The target was a DUF6894 domain-containing protein from Alphaproteobacteria.

Target sequence: MPRYFLDFSDAKGKIVDREGIDLADRSAARAEVNTTLSELARDLPPDEDRMMLVARVRDEAGGVLMIATLSLVVEWTT

Starting nanobody, numbered sequentially rather than by an antibody scheme: EVQLVESGGGLVQPGGSLRLSCAASGFSISTYSMSWVRQAPGKGLEWIGRISLFGKEKYNPSLQSLVTISRDNSKNTLYLQMNSLRAEDTATYYCARRGPSSGALGYWGQGTTVTVSS

Backbone model:
């Protein structure tokens, strides 16, 4: 099983995955990232007007295979 | 390959405190939300709380004044601090991480038993 390294960042900090996790393929790594970003989005304060979450998937060679960004921007018109 | 091993359980008097540990291997706890759950004898599972990968904590409202979840990423270890223990807190305590493909529940430790008794 290939090993992937899942890094995450938000406005306050970064997490660098040093251990990694064995996953079947790139599609599985994509799914892991999607699930984690969704969990983090559910933790946002209900009145948060701006947020940005970034995930990076790296392989064992250190190459970045994927960057995923989840963002919310709220603009009140009244 | 993914393993979670709880420890620190035992016999404690009512009103006492106890800190449980969960040693993780095969993944970094810094990249997952980590949870504690418990099961009293003959009862269903009760969710205690979780800590997100960025350190945000959420708790079962009925327990939030009694428990604190923390972690030490350098030791790959999750902690549960319990205070003011009562007989009803007697249970097996588990740490948990979600599974890679199924969503909500995936990896659990074998549990550590806490007995609160005079």
């Amino acid at each position: 099983m290939p090993r992937y390294f899942l890094d995450f960042s938000d406005a306050k900090g970064k997490i660098v995955d040093r251990e990694g996790i064995d996953l079947a393929d790139r599609s599985a790594a994509r799914a892991e990232v999607n699930t984690t970003l969704s969990e983090l989005a559910r933790d946002l304060p209900p009145d948060e007007d701006r947020m940005m979450l970034v995930a990076r998937v790296r392989d064992e060679a250190g190459g970045v295979l994927m960057i995923a960004t989840l963002s919310l921007v709220v603009e009140w018109t009244t | 390959e993914v393993q979670l091993v709880e420890s620190g359980g035992g016999l404690v008097q009512p009103g006492g405190s106890l800190r449980l540990s969960c040693a993780a291997s095969g993944f970094s706890i810094s990249t997952y939300s980590m949870s504690w759950v418990r099961q009293a004898p003959g009862k269903g599972l009760e969710w205690i709380g979780r800590i997100s990968l960025f350190g945000k904590e959420k708790y079962n409202p009925s327990l939030q004044s009694l428990v604190t979840i923390s972690r030490d990423n350098s030791k790959n270890t999750l902690y549960l601090q319990m205070n003011s223990l009562r007989a009803e807190d007697t249970a097996t305590y588990y740490c948990a991480r979600r599974g890679p493909s199924s969503g909500a529940l995936g990896y659990w430790g074998q549990g550590t038993t806490v007995t609160v008794s005079s």

All structures and binding outcomes here were predicted by computer, and none was measured in the lab.

## Variant 1: Ser52 to Asn

The binder with Ser52 to Asn, in CDR2, was predicted to outbind the starting design. Serine had only grazed target Asp43, whereas asparagine hydrogen-bonded to it and rested against target Leu40. The longer polar side chain probably supplied the missing reach. Although binder Phe27 lost its backbone hydrogen bond to target Glu19, this variant became the working design.

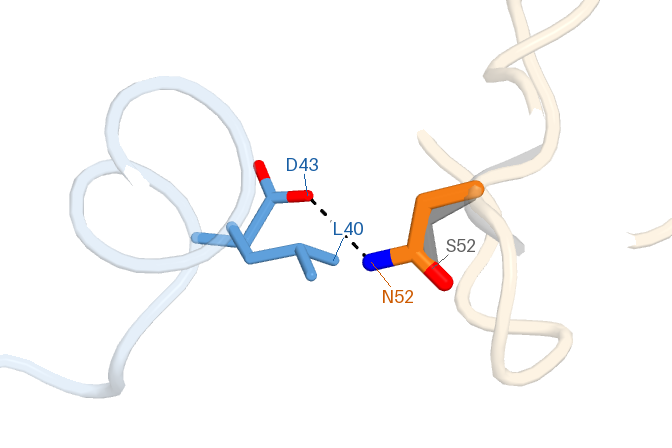
Ser52 to Asn beside target Leu40 and Asp43, with the old side chain in gray, the new one in orange and target residues in blue. In every panel, a dashed line is a polar contact in that particular model; a bond that most other predictions lack is treated as absent in the text.

## Variant 2: Gly26 to Arg, Ser30 to Pro

The computed verdict on Gly26 to Arg and Ser30 to Pro, both in CDR1, was improved binding. Neither original residue had made much contact. Arg26 formed a salt bridge with target Asp22 and a backbone hydrogen bond to target Arg3, despite the like charge of the arginines. Pro30 settled against target Ile15.

Between them, binder Ser28 gained hydrogen bonds to target Asp17 and the backbone of target Arg18 and Glu19, suggesting that the whole loop sat better. Both mutations were carried forward.

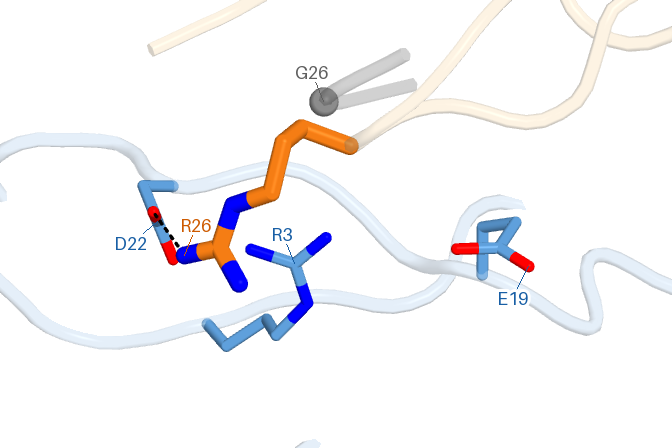
Gly26 to Arg beside target Arg3, Glu19 and Asp22.

## Variant 3: Phe54 to Met

The Phe54 to Met variant came out of the prediction as a severely impaired binder. In CDR2, the phenylalanine had lain across target Phe8, Ser9, Asp10, Ile15 and Leu40. Methionine no longer reached Phe8 or Ser9, and binder Leu53 slipped off target Ile15. A flexible hydrophobic chain was apparently a poor substitute for a broad, flat ring.

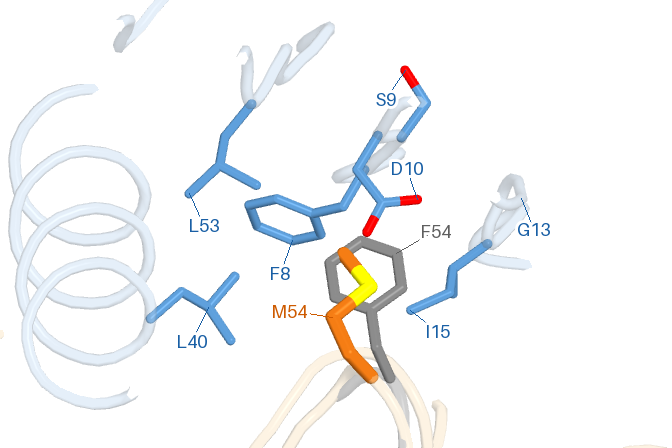
Phe54 to Met among target Phe8, Ser9, Asp10, Ile15 and Leu40.

## Variant 4: Arg98 to Tyr

CDR3 was changed by mutating Arg98 to Tyr, and what followed was a large drop in predicted binding. Arginine had gripped the target's helix, forming salt bridges with Glu32 and Glu39, packing against Thr35, and hydrogen-bonding to Thr36 and the Glu32 backbone. The variant could not be placed reliably on the target. Losing a positive charge beside this acidic surface was a likely cause.

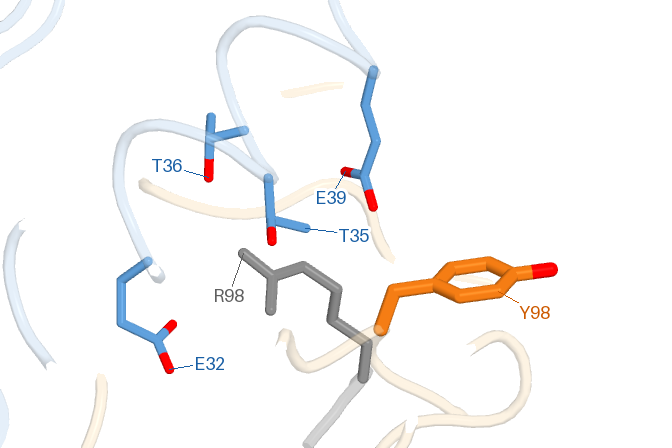
Arg98 to Tyr beside target Glu32, Thr35, Thr36 and Glu39.

## Variant 5: Ser28 to Tyr, Thr31 to His

The binder with Ser28 to Tyr and Thr31 to His was predicted to fall far short of the working design. Ser28 had hydrogen-bonded along the target loop from Asp17 to Glu19, and Thr31 had leaned on target Asp17. No dependable binding arrangement emerged. The rings may have been too bulky for this close approach, though either mutation could have been responsible.

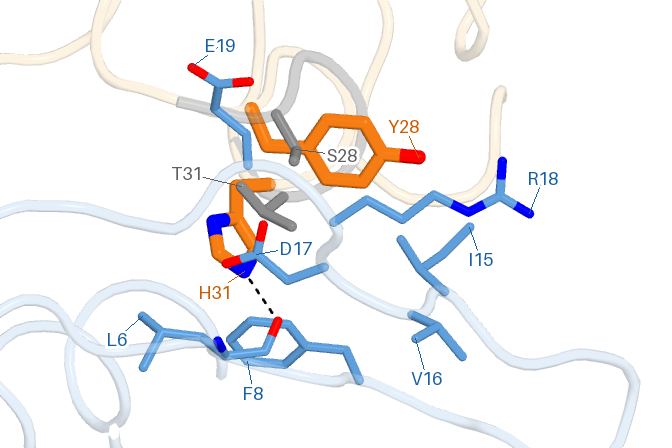
Ser28 to Tyr and Thr31 to His near target Phe8, Ile15, Asp17, Arg18 and Glu19.

## Variant 6: Arg50 to Gly, Leu53 to Gly

The verdict on Arg50 to Gly and Leu53 to Gly, both in CDR2, was sharply reduced predicted binding. The salt bridge from Arg50 to target Asp43 disappeared. Leu53 had nestled among target Phe8, Ile15, Thr36 and Leu40, while glycine merely brushed Ile15 and Leu40. A new hydrogen bond from binder Ser33 to target Glu39 apparently could not offset losing charge pairing and hydrophobic packing together.

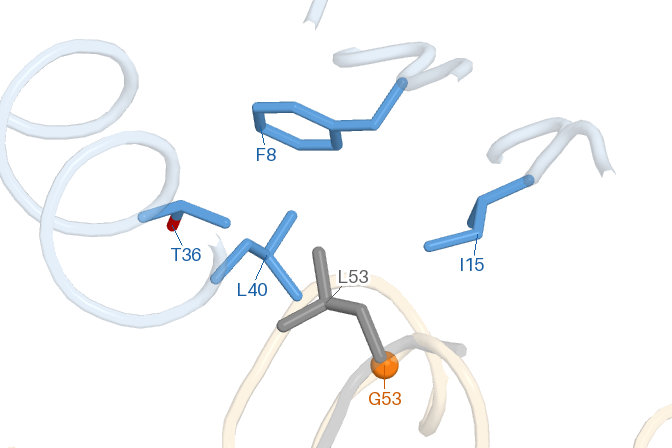
Leu53 to Gly among target Phe8, Ile15, Thr36 and Leu40.

## Variant 7: Leu53 to Phe, Lys58 to Ser

The variant with Leu53 to Phe and Lys58 to Ser was modelled as a much poorer binder, with no trustworthy position on the target. Lys58 had only skimmed target Asp43, so suspicion fell on position 53, where a rigid ring might not fit the space leucine had filled. The paired mutations left that unproven.

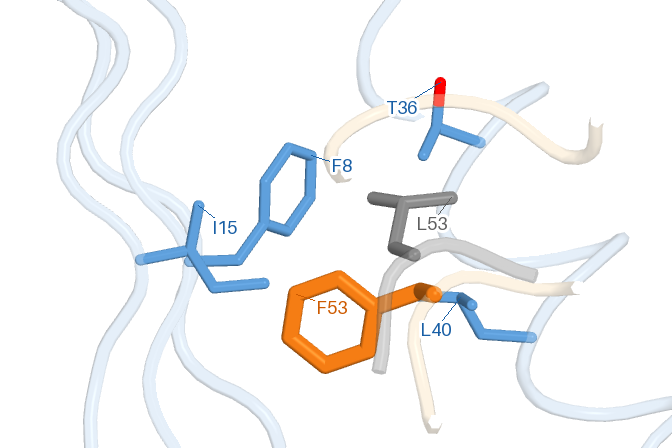
Leu53 to Phe among target Phe8, Ile15, Thr36 and Leu40.

## Variant 8: Arg26 to Gly, Ser101 to Gly

Changing Arg26 to Gly and Ser101 to Gly led to weaker predicted binding. In CDR3, Gly101 kept serine's backbone hydrogen bond to target Glu32. The visible losses were in CDR1, where position 26 gave up its links to target Arg3 and Asp22, and binder Ser28 lost its hydrogen bond to the target's Arg18 backbone and its packing against Glu19.

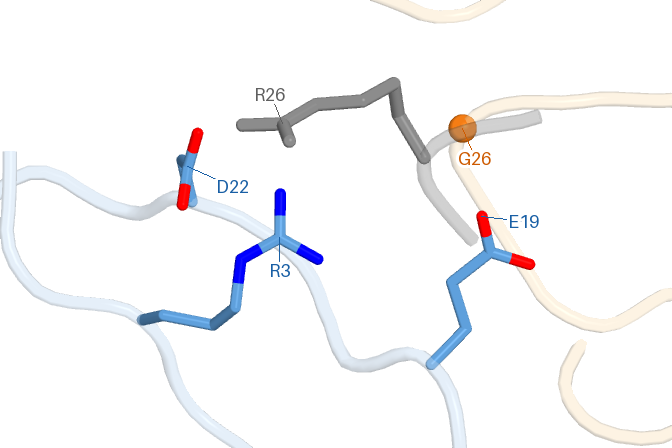
Arg26 to Gly beside target Arg3, Glu19 and Asp22.

## Variant 9: Arg26 to Gly

The binder with Arg26 to Gly alone was predicted to underperform the working design. Glycine made a backbone hydrogen bond to target Glu19, but the contacts with target Arg3 and Asp22 were gone, and binder Ser28 again let go of target Arg18. This isolated a benefit of Arg26, probably from both pairing charges and positioning its loop.

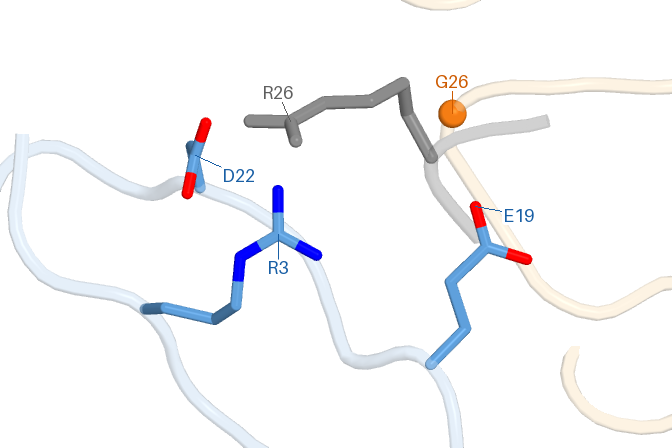
Arg26 to Gly with target Arg3, Glu19 and Asp22 alongside.

## Variant 10: Tyr32 to Trp, Ser101 to Asn

For Tyr32 to Trp in CDR1 and Ser101 to Asn in CDR3, the computed verdict was reduced binding. Tryptophan packed against target Ile21 and Glu32 but lacked tyrosine's hydrogen bond to that glutamate. Asn101 kept the existing backbone bond to target Glu32 and also bonded to its main chain. Farther away, binder Arg26 lost hold of target Arg3 and Asp22, so the local gains may have come at the cost of shifting CDR1.

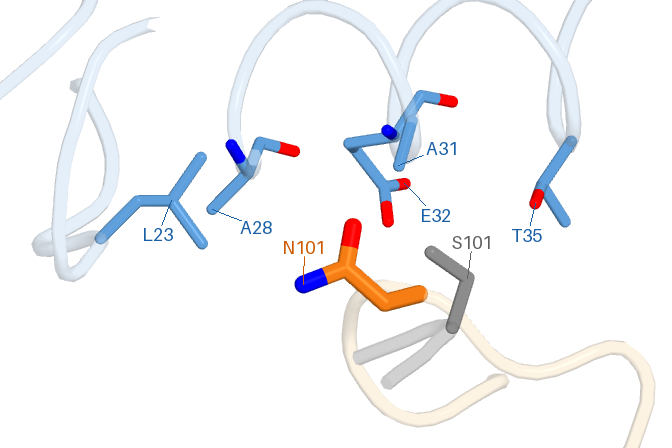
Ser101 to Asn near target Leu23, Ala28, Ala31, Glu32 and Thr35.

## Variant 11: Phe54 to His

The Phe54 to His variant was a greatly weakened binder in the prediction, and its placement on the target was uncertain. Histidine retained a flat ring, but a smaller and more polar one, probably ill suited to target Phe8, Ile15 and Leu40. Together with the methionine result, this suggested that the site needed both aromatic shape and hydrophobic character.

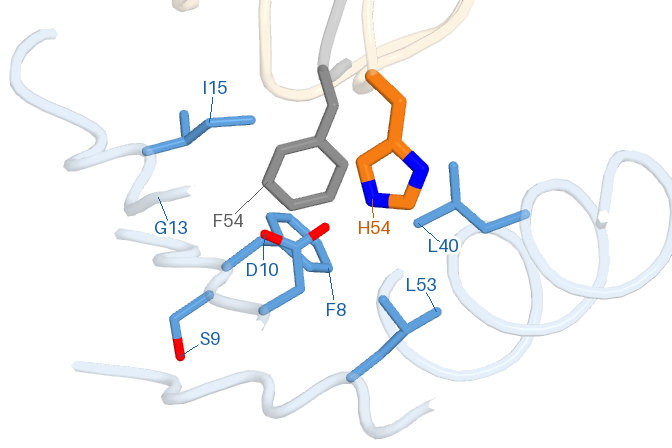
Phe54 to His among target Phe8, Ser9, Asp10, Ile15 and Leu40.

## Variant 12: Ser101 to Phe

Mutating Ser101 to Phe brought a steep fall in predicted binding. The backbone hydrogen bond to target Glu32 vanished, and phenylalanine found no consistent contact in return. Binder Ser28 and Asn52 also lost their packing against target Glu19 and Leu40, respectively. Since glycine and asparagine had preserved the backbone bond, the large ring may have pushed CDR3 out of position.

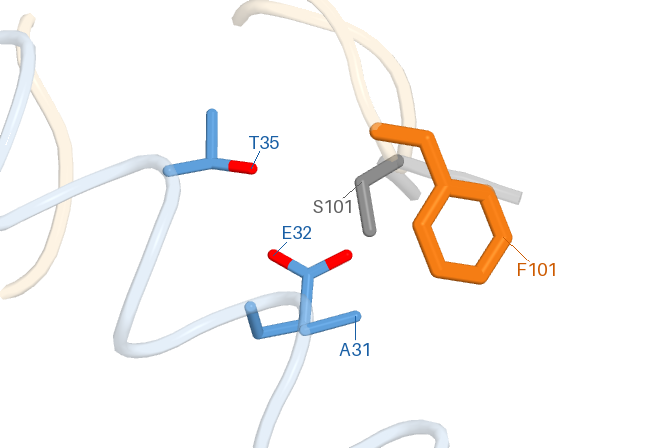
Ser101 to Phe near target Ala31, Glu32 and Thr35.

## Variant 13: Tyr32 to Ile, Ser33 to Gln

The binder with Tyr32 to Ile and Ser33 to Gln was predicted to outbind the working design. The contacts of these CDR1 residues did not explain why. Isoleucine gave up tyrosine's packing against target Ile21 and its hydrogen bond to target Glu32, while glutamine, like the serine before it, hardly met the target.

The benefit may have been indirect, since binder Val2 now packed against target Ile21, binder Arg98 against target Glu39, and binder Pro100 against target Leu23. Both mutations joined the working design.

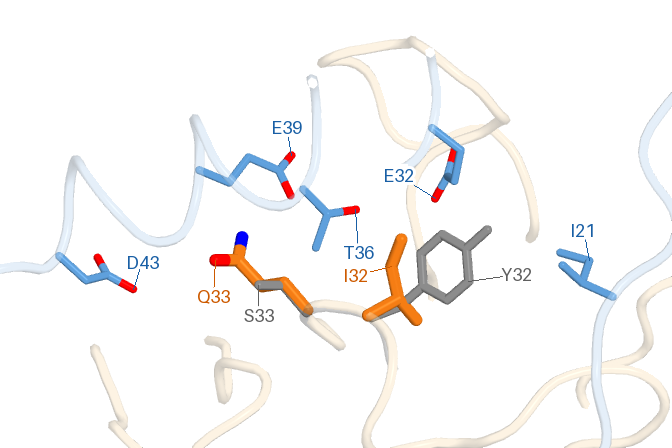
Tyr32 to Ile and Ser33 to Gln near target Ile21, Glu32, Thr36, Glu39 and Asp43.

## Variant 14: Arg26 to Gly, Leu53 to Glu

The verdict on Arg26 to Gly with Leu53 to Glu was much weaker predicted binding, and no convincing complex emerged. Removing Arg26 had already been costly on its own. Glutamate probably added to the harm by bringing a negative charge to the largely hydrophobic patch of target Phe8, Ile15, Thr36 and Leu40.

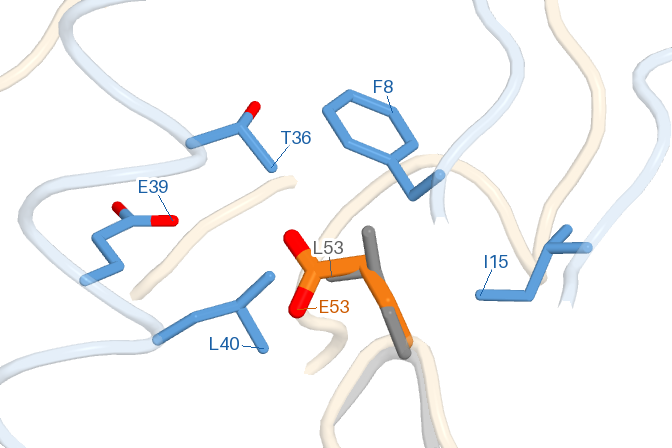
Leu53 to Glu among target Phe8, Ile15, Thr36, Glu39 and Leu40.

## Variant 15: Ile32 to Pro, Arg98 to Gln

The variant with Ile32 to Pro and Arg98 to Gln was modelled as a far poorer binder, with no reliable bound position. Neutral glutamine could not reproduce arginine's salt bridges to target Glu32 and Glu39. Ile32 had little contact to lose, but proline might have distorted the CDR1 backbone, so both mutations remained suspects.

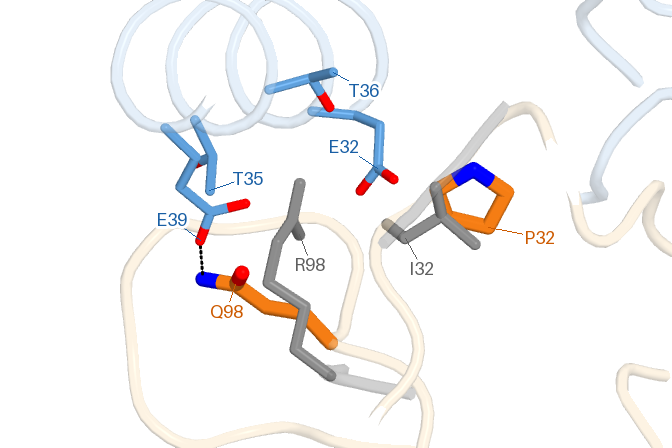
Arg98 to Gln and Ile32 to Pro beside target Glu32, Thr35, Thr36 and Glu39.

## Variant 16: Ile32 to Trp, Pro100 to Asn

The binder was changed by Ile32 to Trp and Pro100 to Asn, and predicted binding declined. Tryptophan added packing against target Ile21 and Glu32, and Asn100 kept proline's contact with target Leu23. However, binder Val2 came away from target Ile21, and binder Pro30 from target Ile15. As in the earlier tryptophan variant, new contacts seemed to be traded for existing ones, although losing proline's rigidity could also have mattered.

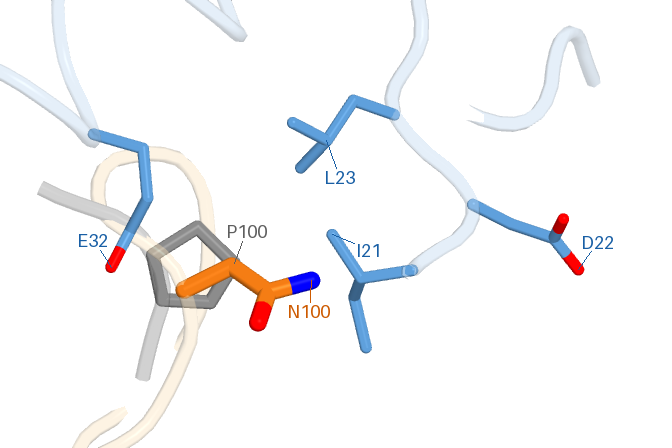
Pro100 to Asn near target Ile21, Asp22, Leu23 and Glu32.

## Variant 17: Ile32 to Thr, Asn52 to His

The binder with Ile32 to Thr and Asn52 to His was expected to bind less well than the working design. Threonine, like isoleucine, scarcely reached target Glu32. His52 still lay against target Leu40 but lost the hydrogen bond to target Asp43, and binder Pro100 left target Leu23. These losses may have outweighed gains that included a salt bridge from binder Arg97 to target Glu32.

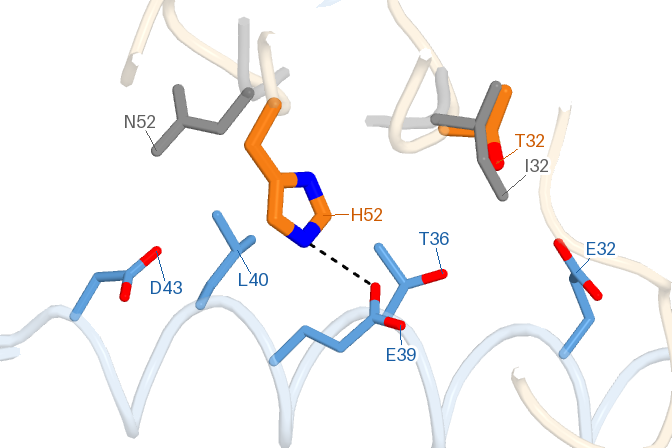
Asn52 to His and Ile32 to Thr near target Glu32, Thr36, Glu39, Leu40 and Asp43.

## Variant 18: Arg26 to Gln, Arg98 to Gly

The computed verdict on Arg26 to Gln and Arg98 to Gly was greatly reduced binding. The complex was too uncertain for new contacts to be read. The mutations removed the positive partners of target Asp22, Glu32 and Glu39, which plausibly loosened CDR1 and CDR3 at once.

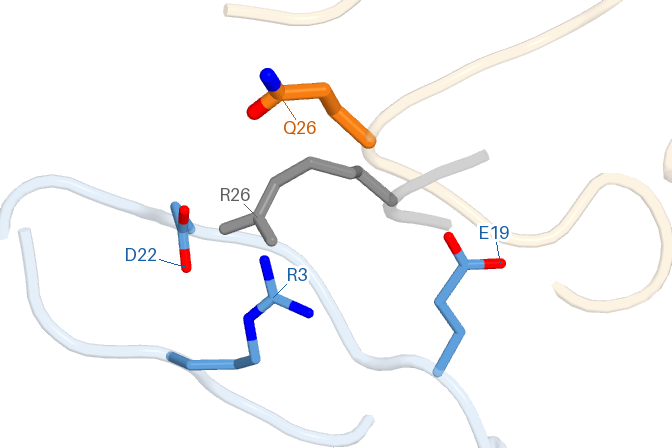
Arg26 to Gln beside target Arg3, Glu19 and Asp22.

## The final design

The best design was variant 13, which carried Gly26 to Arg, Ser30 to Pro, Tyr32 to Ile, Ser33 to Gln and Ser52 to Asn. It was predicted to bind far better than the starting nanobody, through a confidently modelled interface.

Final sequence: EVQLVESGGGLVQPGGSLRLSCAASRFSIPTIQMSWVRQAPGKGLEWIGRINLFGKEKYNPSLQSLVTISRDNSKNTLYLQMNSLRAEDTATYYCARRGPSSGALGYWGQGTTVTVSS

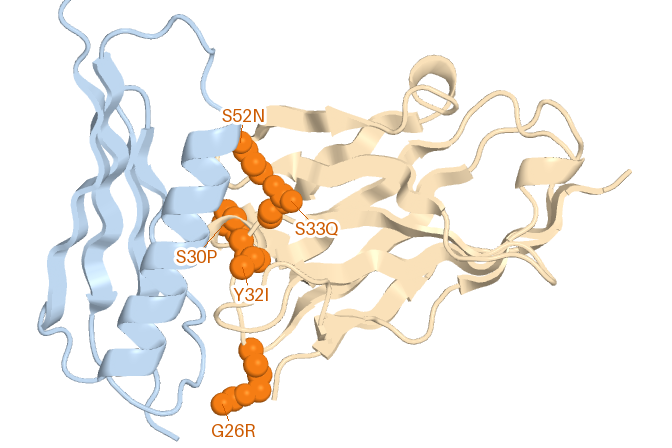
The final complex, with the target in pale blue, the binder in pale orange and the side chains that differ from the start as orange spheres.

## What this target wanted

The predictions favored a binder that covered a hydrophobic patch and paired with the acidic residues around it. Binder Leu53 and Phe54 supplied the cover, setting a branched aliphatic side chain and a nonpolar ring against target Phe8, Ile15 and Leu40. Binder arginines supplied the charge: Arg98 for target Glu32 and Glu39, Arg26 for target Asp22, and Arg50 for target Asp43.

Compact binder residues completed the fit. Ser28 hydrogen-bonded along the target's loop and Asn52 reached target Asp43, while Pro30 and Pro100 rested on target Ile15 and Leu23. Ile32 and Gln33 were favored as a pair despite little direct contact.

The predictions argued most directly against giving up Arg26 or Arg98, making position 54 flexible or polar, and putting a bulky ring at 101. Paired mutations also cast doubt on shrinking, enlarging or charging Leu53, on rings at 28, 31 and 52, and on tryptophan at 32, where extra local packing came with lost contacts elsewhere.